# Side-chain swaps in a minibinder against a Halobacillus DUF3006 protein

The target is a DUF3006 domain-containing protein from Halobacillus.

Target sequence: MRYTIDRFENGKAVLLEKGNEFNEKLIPIERMPSHAKEGDLVEPADLGHGKDYQVLEQETAERRKQAKEKLEKLKKKNKKK

Starting binder sequence: SNEILYVKSLRIATPNNLIAVPVGPGDTYEPLSIDDIEDLAREFVEDLPGVTTATVEVYGRDEDGREIRRTLEVPIN

Structure prediction before any mutation:
Amino acid sequence: MRYTIDRFENGKAVLLEKGNEFNEKLIPIERMPSHAKEGDLVEPADLGHGKDYQVLEQETAERRKQAKEKLEKLKKKNKKK
Amino acid sequence: SNEILYVKSLRIATPNNLIAVPVGPGDTYEPLSIDDIEDLAREFVEDLPGVTTATVEVYGRDEDGREIRRTLEVPIN
């Protein structure tokens, strides 16, 4: 089960579940990897040491690449302006 | 005006969908104009049936370096 970190607030990470994003899940920041940022994709992982999630680095990078590709396509479409 | 936002991530909401999009890698931000953000949102929702408006929440920084969570209402045509 995968989540996106929507924001950090009040000492918690607000996670949006893939496929059920309208239901927010609140997790103490301490349970997130220290390098996790807003926008990262994460999934539950048994890492020990009080960390319950891992960042899906490859999937996050792929989602980000898709957004950049769409943006580059749009810039080419608008080149005639 | 063609204001530039320094985008970390986007949240694109339609009545039946919420799409979270990571944009700026690591500690970086992607400079995008308002028009760019709207066009990008349209690309992400183009295959969704019956969508006429998307609400886009932009997380990042403004041109003054202030942290923002800006909401844009984007018409889908």

All structures and binding outcomes here are a model's predictions, and none has been measured.

## 1. V23L+D36L

This mutant is predicted to bind better than the start and becomes the working design. In the binder's helix, D36 lies against target L71, whereas L36 rests on target L74 and K75. Leucine plausibly suits these nonpolar side-chain carbons better than a carboxylate, which is costly to withdraw from water. At loop position 23, valine grazes target R64, and leucine grazes both R64 and A67. The contacts change more at 36, but neither swap is tested alone.

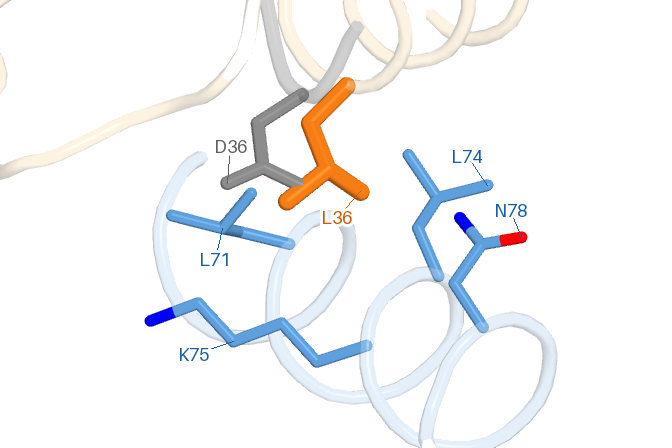
D36L, with the old side chain in gray, the new one in orange and target L71, L74, K75 and N78 in blue. The close-ups each come from a single predicted structure, whose polar contacts are dashed; the discussion ignores those that don't recur across predictions.

## 2. R69K

R69K is predicted to be tolerated, without benefit, so the working design keeps arginine. On the binder's fifth strand, R69 forms a salt bridge with target E38, while lysine finds no lasting partner. Binder K8 takes up a bridge to E38, which may compensate.

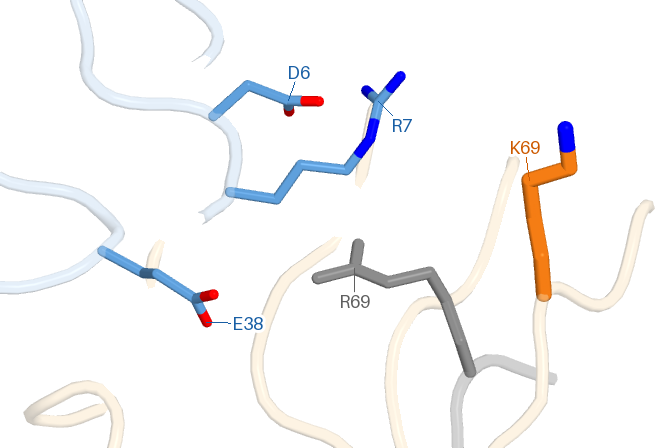
R69K beside target D6, R7 and E38.

## 3. P22D+L40K

The pair brings a large predicted loss and is dropped. Binder P22, in a loop, sits against target G39, R63 and R64, and L40, in the helix, against target K70 and L74. The mutant cannot be placed reliably, so its contacts are unknown. Adding charge at two packing sites is a likely cause, though each swap's share is unclear.

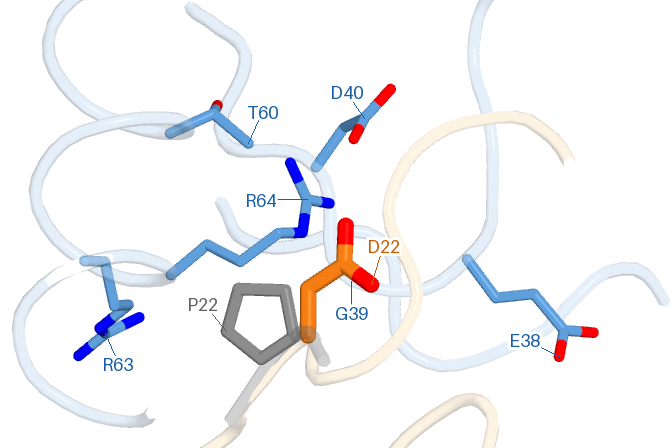
P22D laid onto the earlier design's pose, near target E38, G39, R63 and R64.

## 4. L40E

On its own, L40E is computed to be unfavorable, and leucine stays. The swap replaces the nonpolar side chain that meets target K70 and L74, and no dependable bound arrangement emerges. Although glutamate could in principle pair with K70, the result suggests that this spot calls for hydrophobic packing.

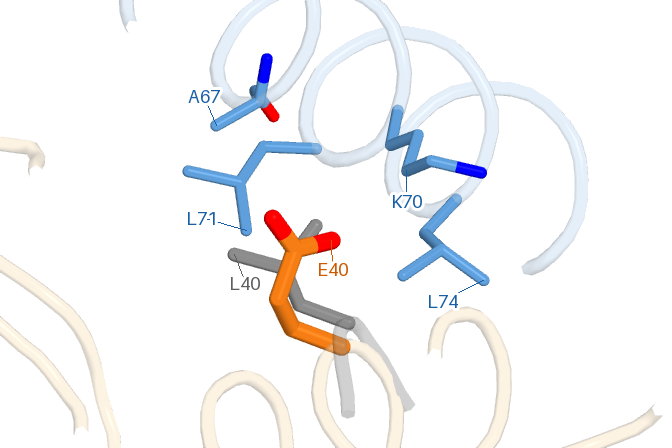
L40E facing target A67, K70, L71 and L74.

## 5. D35H

Predicted binding is essentially unchanged by D35H, which is not adopted. Neither aspartate nor histidine holds a persistent target contact from this point on the binder's helix. Successive helical residues point in different directions, so 35 can be indifferent while 36 lies in the interface.

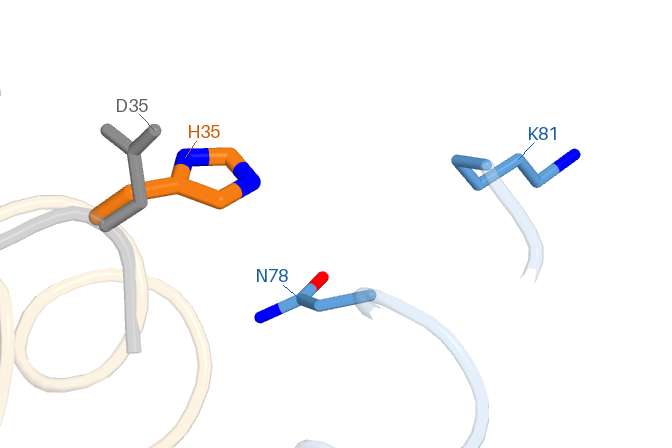
D35H with target N78 and K81.

## 6. A20D+E30H

This mutant underperforms in silico and is set aside. On the binder's second strand, A20 touches target T4 and hydrogen-bonds through its backbone to target R63. On the third, E30 lies against target L71 and pairs with K75. The new pose is too uncertain to read. Aspartate may fit poorly in alanine's place, histidine may forfeit the salt bridge, or both.

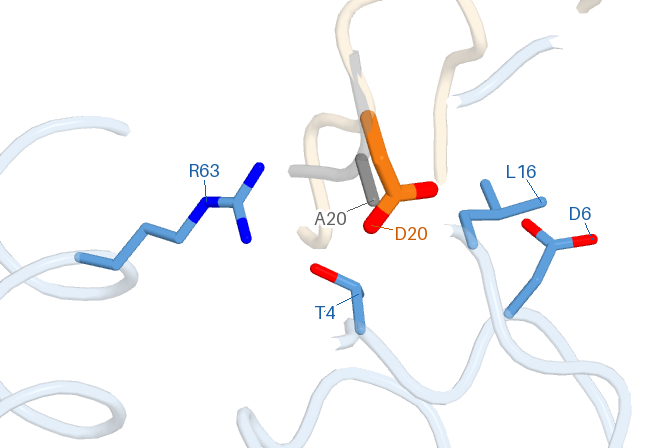
A20D among target T4, D6, L16 and R63.

## 7. Y59F

Y59F is computed to be neutral, leaving the working design as it is. Tyrosine on the binder's fourth strand leans on target E38, but phenylalanine, lacking the hydroxyl, only brushes target R7. Binder K8 gains a salt bridge to E38, possibly offsetting the lost packing.

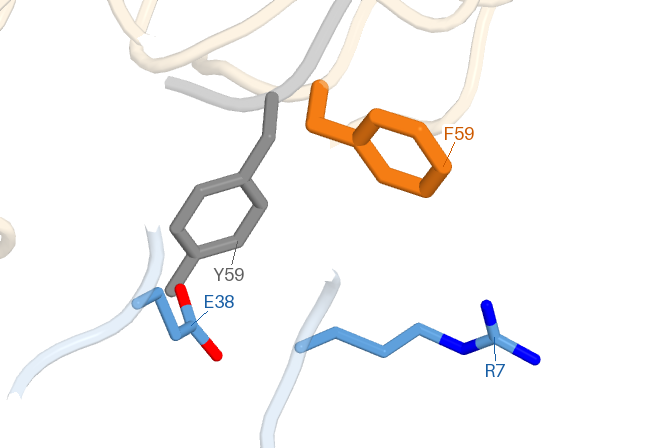
Y59F near target R7 and E38.

## 8. N16Y+L40Q

Together these swaps are predicted to be damaging, and neither is kept. Binder N16, in a loop, only skims target F22, while L40 sits against target K70 and L74. The model gives no trustworthy placement for the mutant. A polar glutamine at 40 would fit the pattern of L40E, but the bulky tyrosine at 16 could also contribute.

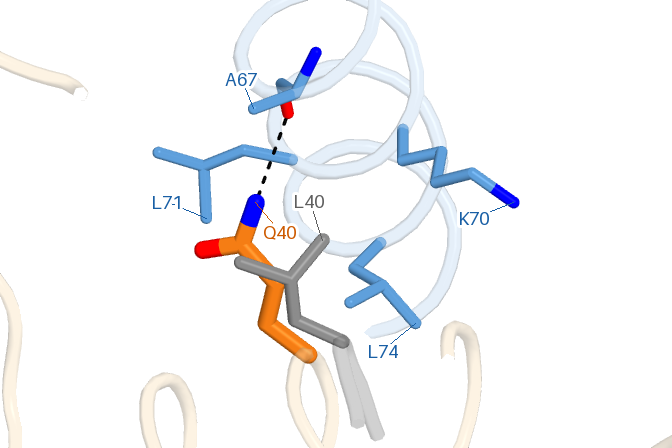
L40Q opposite target A67, K70, L71 and L74.

## 9. E30D

Shortening this acid is predicted to be tolerated, and E30 remains. Glutamate meets target L71 and bridges to K75, whereas aspartate bridges to target K68. Binder K8 and R69 also gain salt bridges, to target E38 and E9 respectively, while some packing is lost elsewhere. With lysines on either side, both acids seem able to find a partner.

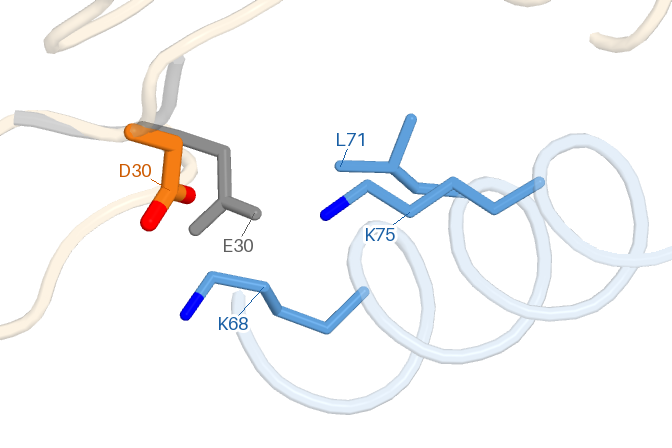
E30D alongside target K68, L71 and K75.

## 10. E43D

E43D yields neither a predicted gain nor a loss and is not carried forward. From the binder's helix, glutamate lies across target K70 and L74. The shorter aspartate gives up L74 but stays against K70 and forms a salt bridge with it, apparently an even trade.

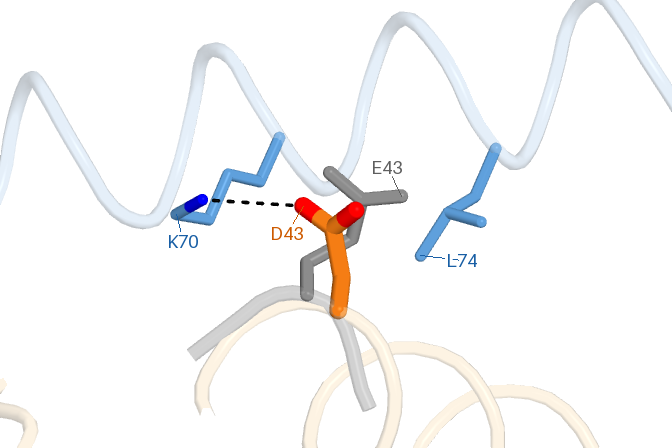
E43D next to target K70 and L74.

## 11. G24A+T71V

The double mutant matches the working design in silico and does not replace it. Binder loop position 24 makes only glancing contact with target R64 as either glycine or alanine, and position 71, on the fifth strand, has no regular partner before or after. Binder P22 loses its packing against R64 at no evident cost.

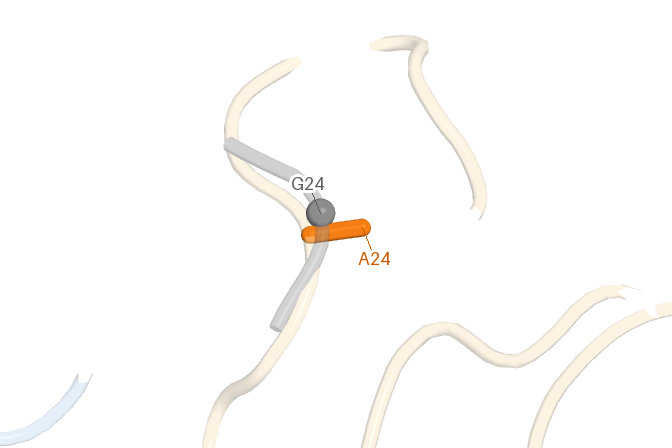
G24A, with no target residue close enough to be drawn.

## 12. Y59N

This swap is also computed to be neutral, so tyrosine is retained. Asparagine loses the ring's contact with target E38 and makes no stable one of its own. Elsewhere, binder K8 pairs with E38, and binder A20 loses its backbone hydrogen bond to target R63. The aromatic ring at 59 appears dispensable.

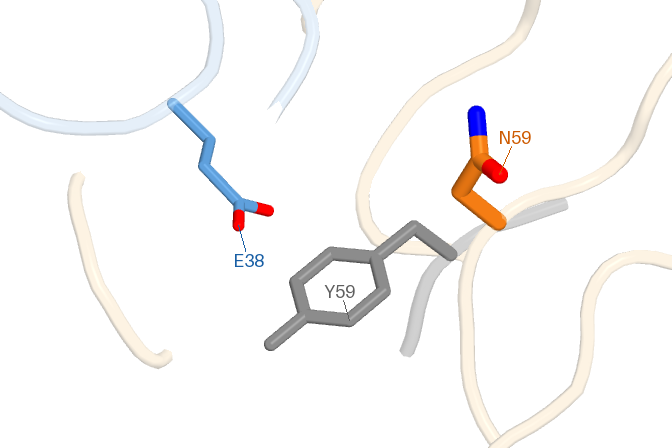
Y59N with target E38.

## 13. P22F

P22F produces a large predicted gain and joins the working design. Proline contacts target G39, R63 and R64, whereas phenylalanine settles against target D6, E38 and G39. Binder L23 now nestles against target A67 and K68, and binder K8 bridges to E38, although A20 loses its hold on target T4 and R63, and Y59 its packing on E38. The broad ring probably covers this surface more fully, and removing proline's backbone constraint may help the loop seat L23.

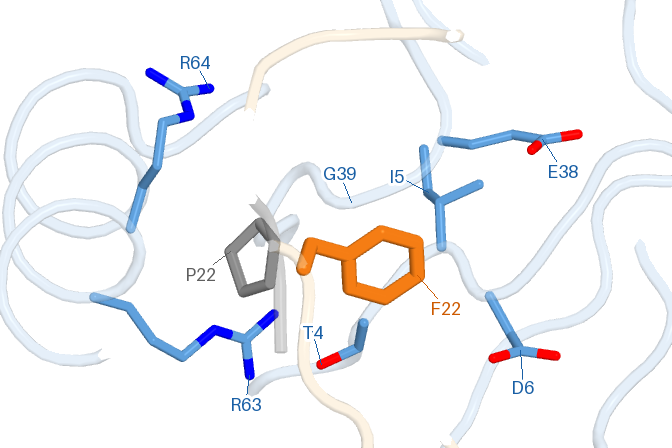
P22F amid target T4, D6, E38, G39, R63 and R64.

## 14. F22Y

With F22Y the design is predicted to bind worse, so phenylalanine stays. The ring's packing shifts from target D6, E38 and G39 to T4 and G39, and tyrosine hydrogen-bonds to D6. A new hydrogen bond need not be a net benefit: this one may fail to repay the cost of stripping water from the hydroxyl and accommodating it.

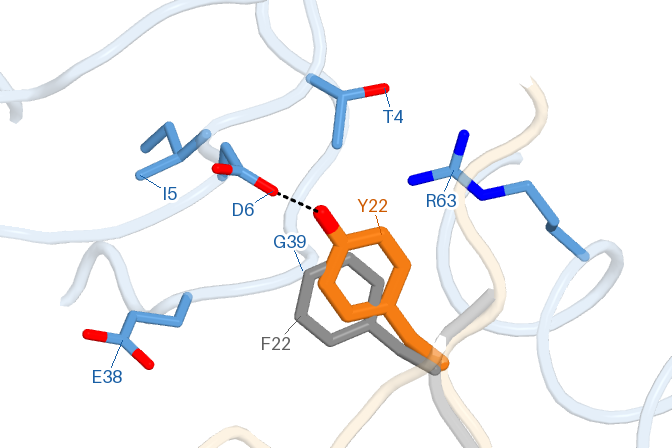
F22Y near target T4, D6, E38 and G39.

## 15. F44H

Histidine at 44 is predicted to be tolerated but is not taken up. In the binder's helix, F44 covers target A67 and K70, while the smaller, more polar ring meets only K70. Binder R69 also gains a salt bridge to target E9. Contact with A67 from this position seems optional.

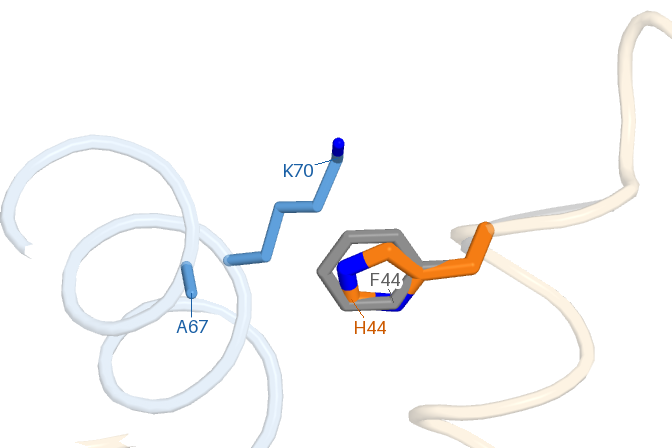
F44H beside target A67 and K70.

## 16. F44Y

F44Y makes no clear difference in silico, and the working design keeps F44. Tyrosine likewise holds target K70 and lets go of A67. Binder L23 loses its packing against target A67 and K68, and binder E30 a salt bridge to K68. The contacts do not explain why these losses cost so little.

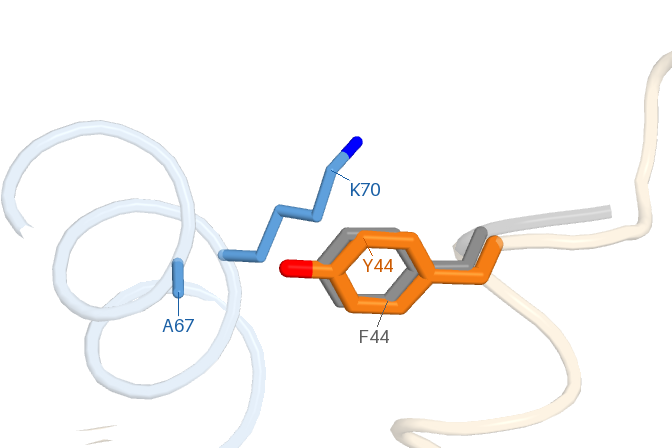
F44Y facing target A67 and K70.

## 17. Y59R

Y59R is predicted to be advantageous and enters the working design. Tyrosine at this stage only grazes target R7, while arginine forms a salt bridge with target D6, despite lying near R7's positive charge. Binder R11 gains a hydrogen bond to the D6 backbone and is no longer close to R7, though it loses its bridge to target E24. Binder F22 trades D6 for target T4. Since phenylalanine and asparagine are neutral at 59 in an earlier background, the benefit plausibly comes from a long, positive side chain reaching D6.

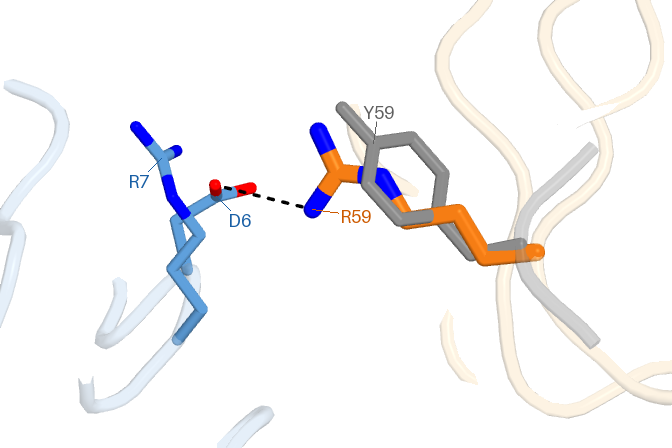
Y59R with target D6 and R7.

## 18. R11P

This mutant is computed to be strongly unfavorable and is discarded. From the binder's first strand, R11 holds target D6 by a salt bridge and a hydrogen bond to its backbone. With proline, the binder has no well-defined position on the target. Proline can make neither interaction and also tends to disrupt strands, so both the interface and the fold may suffer.

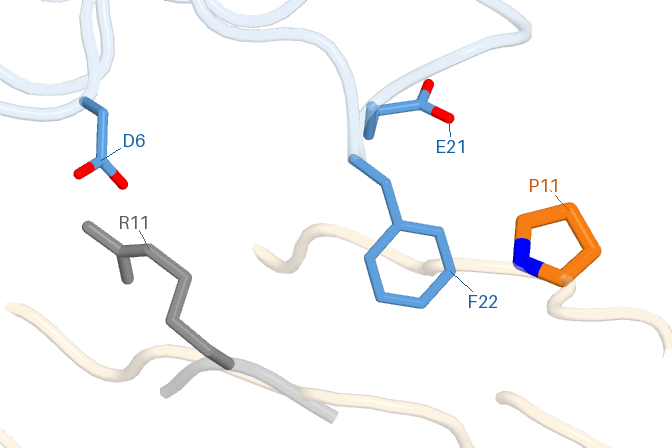
R11P laid onto the earlier design's pose, with target D6, E21 and F22.

## 19. F22Y+R59E

The combination underperforms in silico by a wide margin, and neither swap is kept. Y22 preserves the ring's contacts with target T4, E38 and G39 and adds hydrogen bonds to the side chain and backbone of target D6. E59 loses arginine's bridge to D6 and puts a negative charge near target E38. Binder R11 also loses its bond to the D6 backbone and sits near target R7 again. F22Y is already a predicted loss in mutant 14, and the charge reversal probably adds to it, although R59E is not tested alone.

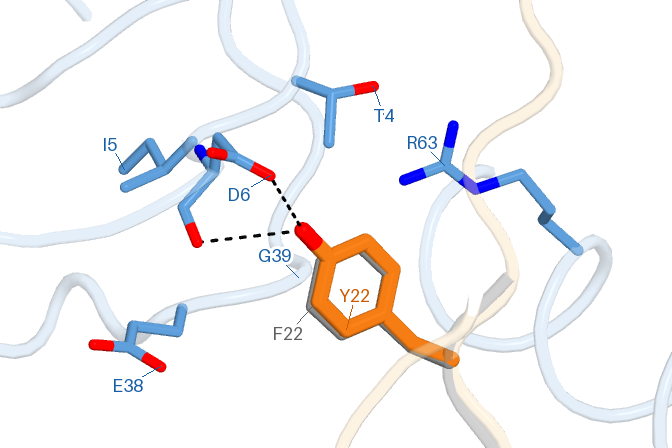
F22Y in the double mutant, among target T4, D6, E38 and G39.

## What the predictions favor

The best design is mutant 17, which carries P22F+V23L+D36L+Y59R and is predicted to bind far better than the start, with a confidently modelled interface.

Final binder sequence: SNEILYVKSLRIATPNNLIAVFLGPGDTYEPLSIDLIEDLAREFVEDLPGVTTATVEVRGRDEDGREIRRTLEVPIN

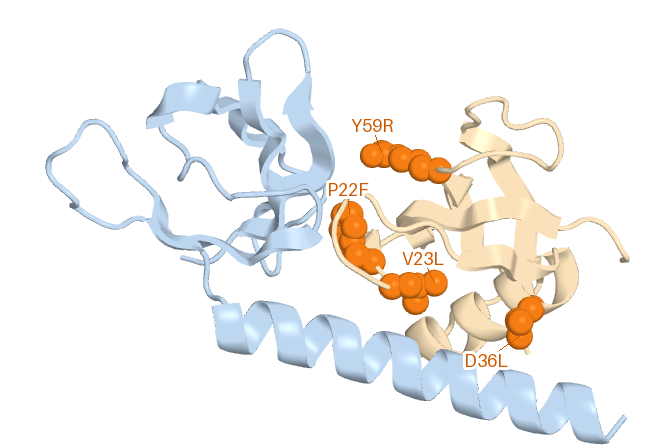
The whole final complex, with the target in pale blue, the binder in pale orange and side chains that differ from the start as orange spheres.

Around the target's acidic D6 and E38, the predictions favor positive binder side chains: R11 and R59 pair with D6, and K8 with E38. Beside them, binder position 22 does best as phenylalanine, a ring without a hydroxyl, lying against target T4, E38 and G39. Binder L18 contacts target E21 and F22 but is never varied.

Along the target's helix from A67 to K75, the predictions favor a nonpolar face. Binder leucines 23, 32, 36 and 40 gather around target L71, with 36 and 40 also reaching L74, while an acid at binder 30 meets the flanking lysines. There is latitude at the edges, where binder 30 and 43 accept either acid, 44 accepts histidine or tyrosine, 35 accepts histidine and 69 lysine.

The single swaps argue against proline at binder 11, tyrosine at 22 and glutamate at 40. Less directly, the paired swaps warn against other polar residues at 40 and against acids at 20, 22 or 59.